# Mutating a minibinder against a SnoaL-like protein

The target is a SnoaL-like domain-containing protein from Gemmatimonadota.

Target sequence: MKTSWMLAILAAAAIAITCSQAAQKSATTTADDMTAVARMVSSIDTYAADADIEGFLTYVADDAVMLPPGEPAVVGKNAIREWYTVFYENFNNDMTHESLEVDAFGDIIIARGNATGAVTPKAGGAPIPFNNKYLFVIKRQADGSLQVWRAAFNENAR

Starting binder: MNLSPEERIEKALAIVQRHYPSFDPERTLHLAYPKGTDEADGEKRNKVLVLFRDPADGRMRALVVNLVTESIQKVPTLGFPLDR

Modelled complex:
């Protein structure tokens, strides 16, 4: 009978190894990652409310690409600065990012959510409400800080 | 420039119509010129912000019209709702 129980032990060890490897996939995103992303977007919202372009650009990678709705891609931090310069010459923006999903893959974080608020023409008139969805690809820096590397957003249907 | 506010708006709409043949002034969502009583800032009075819903794709478009040069600057937006 000695051969039979040796095979059972080896099979149990193989099963435990495969279960451990399967569980590893779900542990890439921590509560700290969720908190860090939520703090980043909250800071961006604060800077946006103050029209502080240089403030929120601290969260933007030098080689970032922004994909706004109905417009060509905005390539690089300098182009993003100019885009927002023209925007804030004409509008105030009061928005809130709602973080819905955050998935970490090492130093790359993929985050999605909604951005809602209102855009107010500086020339006058009432605030115009908006409701967008967004997808960010975020780079974690060596010092632990986060920078948006890719940003896409577009209108929700209502 | 010695145009009334209404005449400035009419001129701005005419300028947009020339550059955008599909523009419909009846679908203009917002027409404004810089607020203020600063008469020393004549450049603000020479510009009109025009927001309209583009019938081609239903998106809000924002333009700044210069009434002196008769030029149009496209202004980025954050994507206003498409509720029709």

All structures and effects on binding here are computed, reflecting how a predictive model judges the interface, and none is measured.

## Leucine 78 to glutamate

What does a negative charge do at this binder loop position?

Result: The candidate ranks far below its parent, the starting binder, and cannot be placed reliably on the target. Leu78 nestles among the target's Trp83, Phe87, Val119, Phe130 and Phe153. Burying a charge in this oily pocket is probably costly.

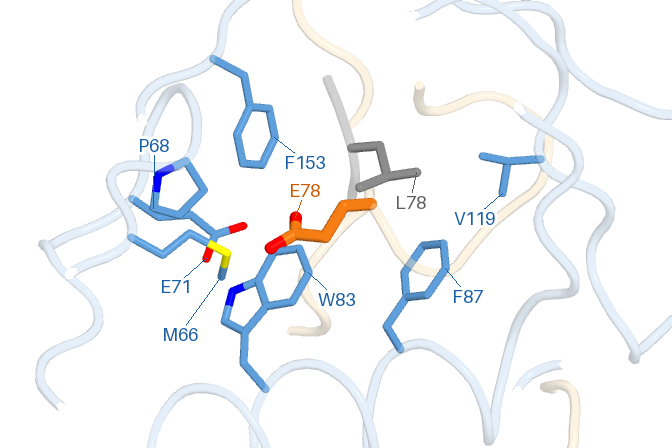
Leucine 78 to glutamate, overlaid on the parent's pose, with the old side chain gray, the new one orange and target residues, including Trp83, Phe87 and Phe153, blue. Dashes in these pictures mark polar contacts in a single prediction; the text follows the consensus of the predictions, so the two can differ.

## Proline 76 to methionine, phenylalanine 80 to glutamate

How does the same loop take this pair?

Result: It is expected to hurt badly, and no dependable binding mode emerges. In the parent, Pro76 rests against the target's Trp83, Val86 and Phe87, while Phe80 covers its Phe91, Val119 and Ile128. Either lost rigidity or a charge on a nonpolar surface could be responsible.

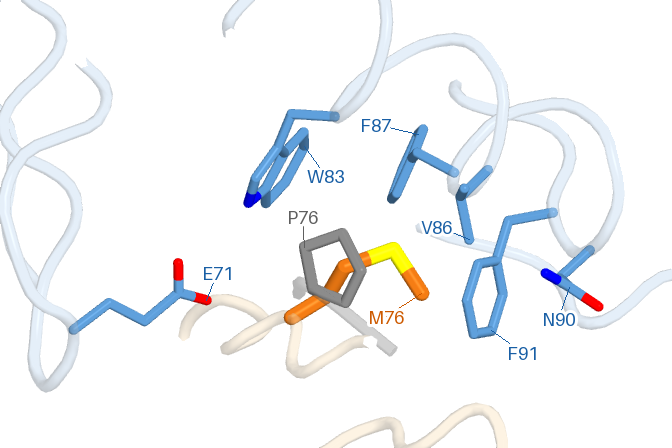
Proline 76 to methionine, with target Trp83, Val86 and Phe87.

## Arginine 59 to asparagine

What if this binder strand position turns neutral?

Result: The ranking is essentially unchanged, so the parent stays. Asn59 still meets the target's Gly70 but lacks the arginine's salt bridge to Glu155. The binder's Arg53 takes over that pairing, which may compensate.

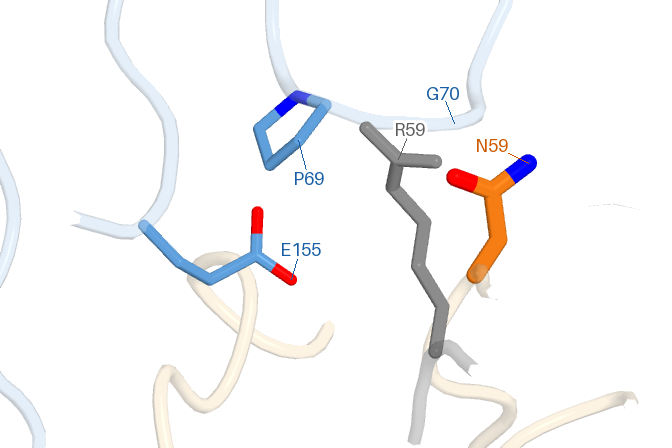
Arginine 59 to asparagine, with target Pro69, Gly70 and Glu155.

## Phenylalanine 80 to isoleucine

Can a branched side chain stand in for the ring?

Result: This candidate ranks lower. Phe80 reaches the target's Phe91, Val119 and Ile128, whereas Ile80 holds no lasting contact. Being nonpolar seems insufficient without the right reach and shape.

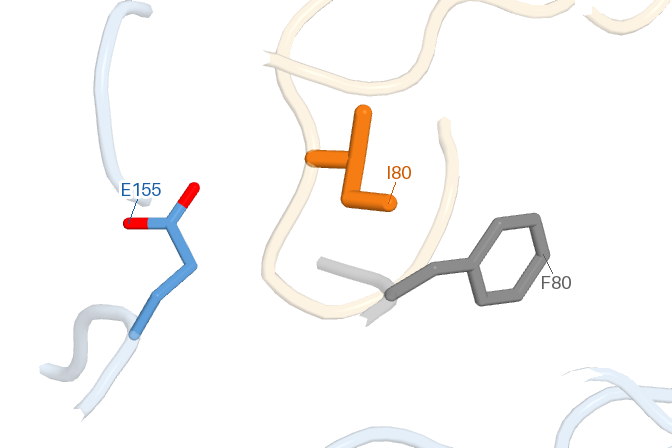
Phenylalanine 80 to isoleucine, with the parent overlaid on the new pose and target Glu155 drawn.

## Alanine 32 to glutamine

What comes of a longer, polar side chain here?

Result: The predicted effect is neutral, and the mutation is not kept. The binder's Ala32 only grazes the target's Ala123, while Gln32 lies against Gly124. Exchanging contacts along this target loop apparently matters little.

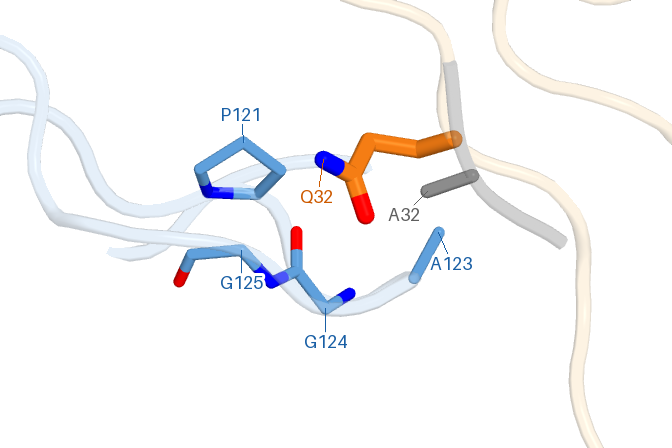
Alanine 32 to glutamine, with target Ala123 and Gly124.

## Lysine 35 to glutamate, arginine 59 to valine, phenylalanine 80 to proline

How do these mutations fare together?

Result: They are expected to hurt. Binder position 35 stays clear of the target, and Val59 keeps the contact with target Gly70 while binder Arg53 again picks up Glu155. Pro80 abandons the target's Phe91, Val119 and Ile128, only skimming Pro129, Phe130 and Glu155. That echoes the isoleucine candidate, making position 80 the likeliest cause, though it is not isolated.

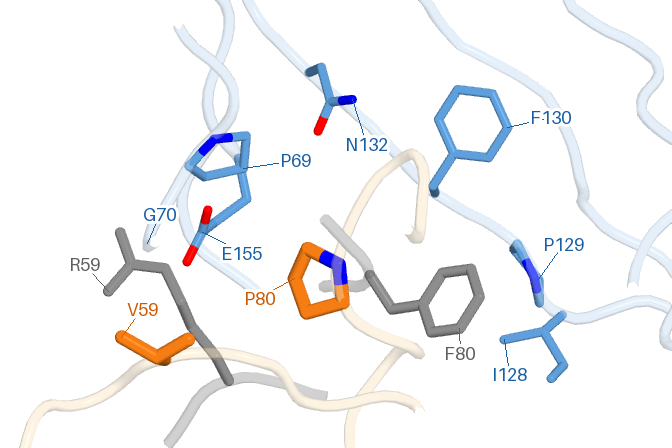
Phenylalanine 80 to proline and arginine 59 to valine, with target Gly70, Pro129, Phe130 and Glu155.

## Isoleucine 9 to alanine, leucine 78 to methionine, phenylalanine 80 to methionine

What do a smaller helix residue and two flexible loop side chains bring?

Result: The candidate ranks higher and becomes the parent. Met78 fills much the same target pocket as leucine, trading Phe130 for Tyr84 and retaining a backbone hydrogen bond to Asn132. Met80 preserves the contacts with target Phe91, Val119 and Ile128.

Long, unbranched methionine may mold itself to these surfaces. However, binder Tyr33 and Lys35 also gain contacts, and Ala9, though off the interface, could contribute, so no single mutation earns the credit.

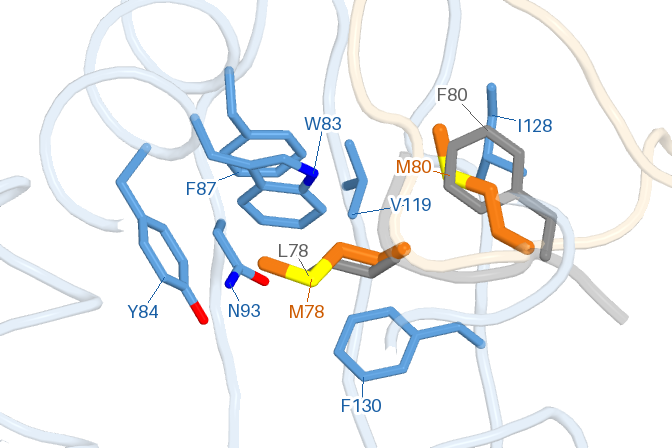
Leucine 78 to methionine and phenylalanine 80 to methionine, with target Trp83, Tyr84, Phe87, Val119 and Ile128.

## Alanine 62 to proline

How does proline sit in this binder strand?

Result: Predicted binding suffers greatly. Pro62 still touches the target's Phe91, as alanine does, but binder Asp57, Met60 and Val75 lose their respective contacts with target Arg158, Ile128 and Val86. Proline lacks a backbone amide hydrogen and may distort the strand.

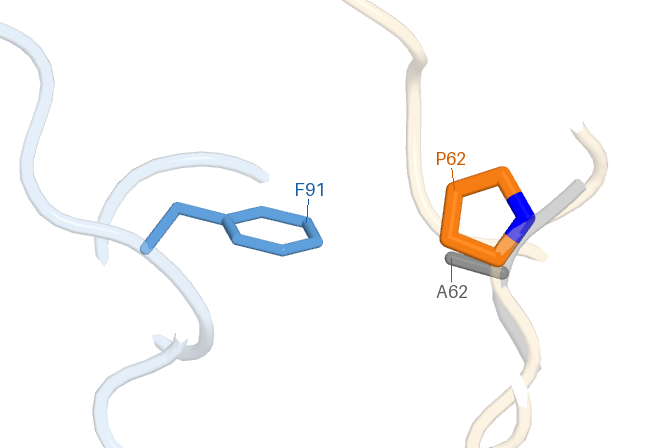
Alanine 62 to proline, with target Phe91.

## Arginine 59 to leucine, methionine 60 to aspartate

What happens when this stretch goes from positive to negative?

Result: The pair is expected to help, and both mutations carry forward. Arg59 pairs with the target's Glu155 but also sits near its like-charged Arg158; Leu59 merely brushes Gly70 and Arg158. Asp60 gives up methionine's contact with target Ile128 and forms a salt bridge to Arg158, which also gains a hydrogen bond from the binder's Gly58 backbone.

A better charge match with Arg158 plausibly outweighs having Asp60 near target Glu155 and binder Arg53 near Arg158. The recent Tyr33 and Lys35 contacts disappear, suggesting they are dispensable.

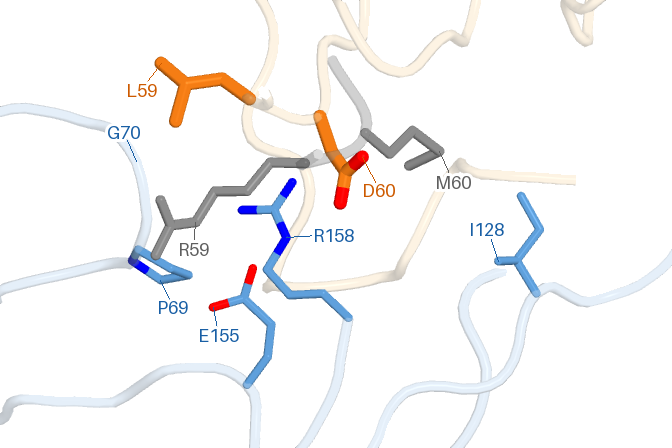
Arginine 59 to leucine and methionine 60 to aspartate, with target Gly70, Ile128, Glu155 and Arg158.

## Aspartate 60 to serine, proline 76 to leucine, methionine 78 to valine

What follows from changing these interface residues at once?

Result: The ranking falls steeply, with no trustworthy complex predicted. Serine cannot make the salt bridge to target Arg158, leucine lacks proline's rigidity beside target Trp83, and valine may be too short for Met78's pocket. Any of these could contribute.

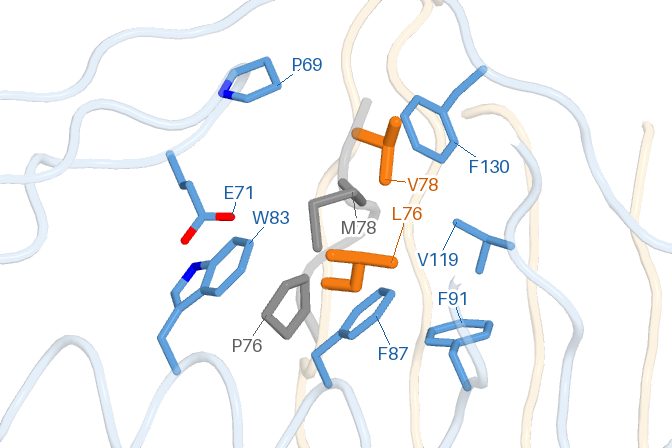
Methionine 78 to valine and proline 76 to leucine, overlaid on the parent's pose, with target Trp83, Phe87 and Val119.

## Alanine 62 to methionine

How does a longer nonpolar residue do here?

Result: This candidate ranks far lower, and its placement is uncertain. The binder's Ala62 lies directly against the target's Phe91. Together with the proline result, this suggests a tight spot that needs a small, strand-compatible residue.

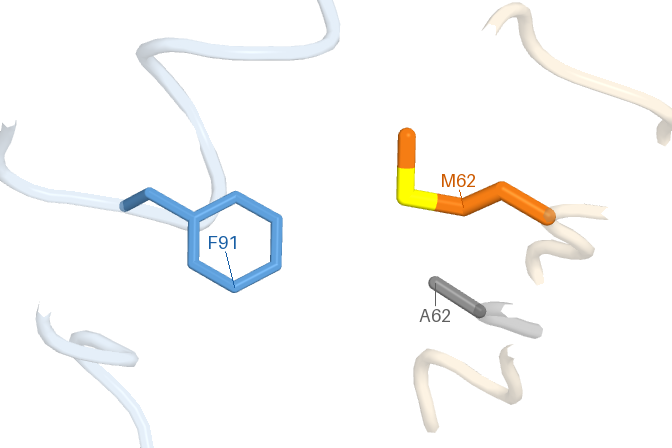
Alanine 62 to methionine, with target Phe91.

## Aspartate 38 to proline

What does stiffening this binder loop do?

Result: It is expected to help, making this candidate the parent. Neither residue at position 38 holds a target contact, but binder Tyr33 now meets target Lys122, and binder Lys44 hydrogen-bonds to the backbone of target Glu89. Proline may act indirectly by settling the loop between them.

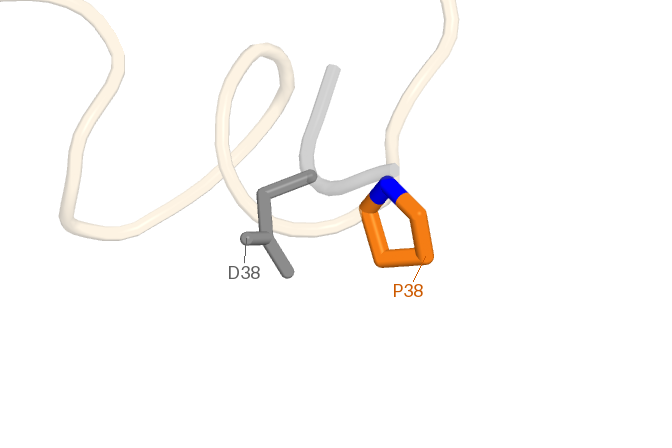
Aspartate 38 to proline, with no target residue near enough to draw.

## Leucine 31 to phenylalanine, proline 34 to glutamine, arginine 84 to leucine

How does the binder respond to strand, loop and tail mutations together?

Result: It ranks much lower. Leu31 leans on the target's Pro121 and Gly124, but Phe31 loses hold, and the parent's Tyr33 contacts and Lys44 hydrogen bond vanish. Gln34 now reaches target Gly125 and Leu84 reaches target Ile128. These and other new contacts apparently fail to compensate, though the responsible mutation is unclear.

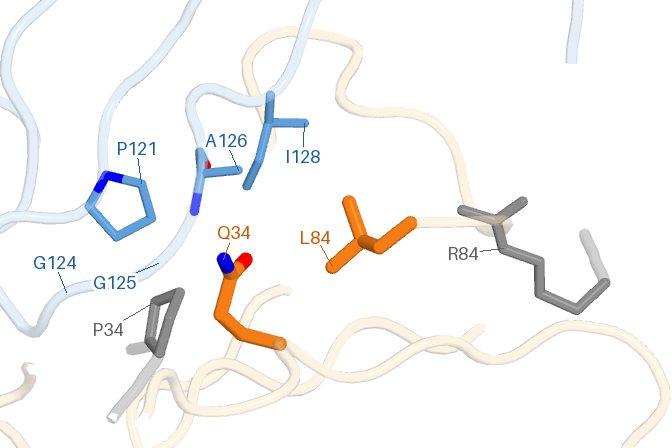
Proline 34 to glutamine and arginine 84 to leucine, with the parent overlaid on the new pose and target Gly125 and Ile128 drawn.

## Arginine 53 to isoleucine, valine 75 to arginine

What if one binder arginine goes and another arrives?

Result: A large loss in binding is predicted, and the model finds no convincing arrangement. Removing Arg53 takes away both a contact and a possible repulsion with the target's Arg158. Val75 fits against target Val86, Asn90 and Phe91, where a long, charged residue may be the greater problem.

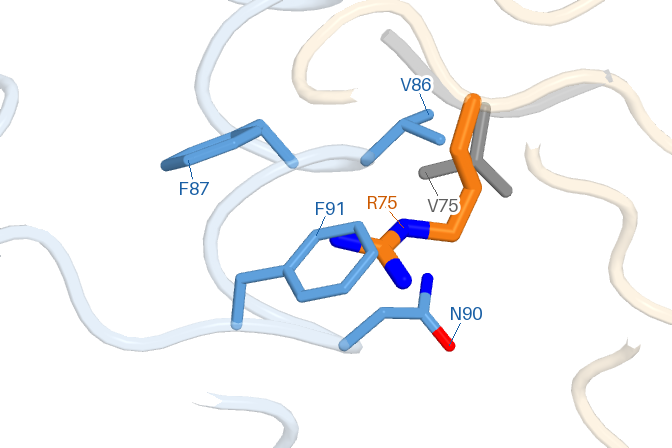
Valine 75 to arginine, overlaid on the parent's pose, with target Val86, Asn90 and Phe91.

## Leucine 51 to phenylalanine

How does an aromatic ring fare in this binder strand?

Result: The mutation is expected to hurt considerably. Leu51 contacts the target's Phe91, but Phe51 meets Ile128 instead. The binder shifts, pulling its Leu31 and Tyr33 off target Pro121, Gly124 and Lys122. The ring probably does not fit the space leucine occupies.

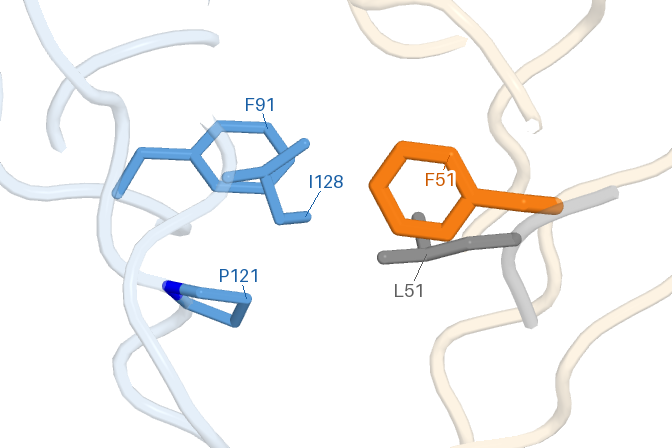
Leucine 51 to phenylalanine, with target Phe91, Pro121 and Ile128.

## Leucine 51 to isoleucine, glutamine 73 to asparagine, proline 76 to arginine

What do two conservative swaps and a new charge produce?

Result: The candidate lands far below the parent, without a credible docked structure. Ile51 changes the shape facing target Phe91, while Asn73 shortens a residue that scarcely reaches target Val86. Arg76 would bring charge to the target's nonpolar Trp83, Val86 and Phe87, making it a plausible but unproven culprit.

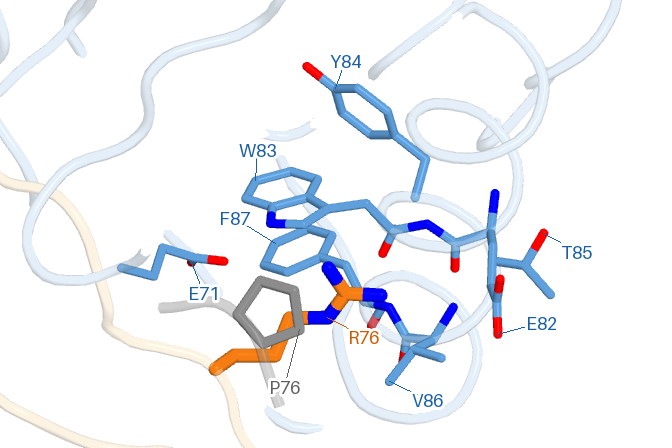
Proline 76 to arginine, overlaid on the parent's pose, with target Trp83, Val86 and Phe87.

## What this target wants

The best design carries Ala9, Pro38, Leu59, Asp60, Met78 and Met80. It ranks far above the starting binder, with a confidently predicted interface.

Final binder: MNLSPEERAEKALAIVQRHYPSFDPERTLHLAYPKGTPEADGEKRNKVLVLFRDPADGLDRALVVNLVTESIQKVPTMGMPLDR

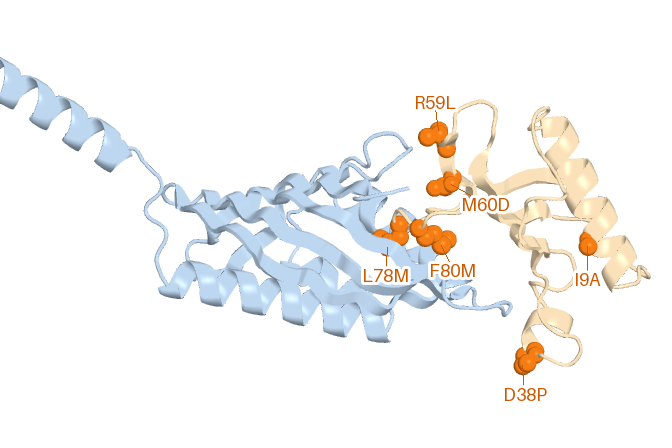
The final complex, with the target pale blue, the binder pale orange and side chains that differ from the start as orange spheres.

Above all, the predictions favor nonpolar coverage of the target's aromatic surface by binder positions 75 to 80. Position 78 suits methionine or leucine in the pocket lined by target Trp83, Phe87, Val119 and Phe153. Position 80 suits methionine or phenylalanine, which reach target Phe91, Val119 and Ile128. Val75 and Pro76 look worth keeping, although they are only ever changed alongside other residues.

Around target Phe91, the predictions favor a close fit from binder Leu51 and small Ala62. Toward the edges, they favor binder Asp60 with a neutral residue at 59 near target Arg158, and Pro38 in the loop between the contacting Tyr33 and Lys44.

They disfavor charges at binder positions 75, 76, 78 and 80, isoleucine or proline at 80, extra bulk at 51, and methionine or proline at 62.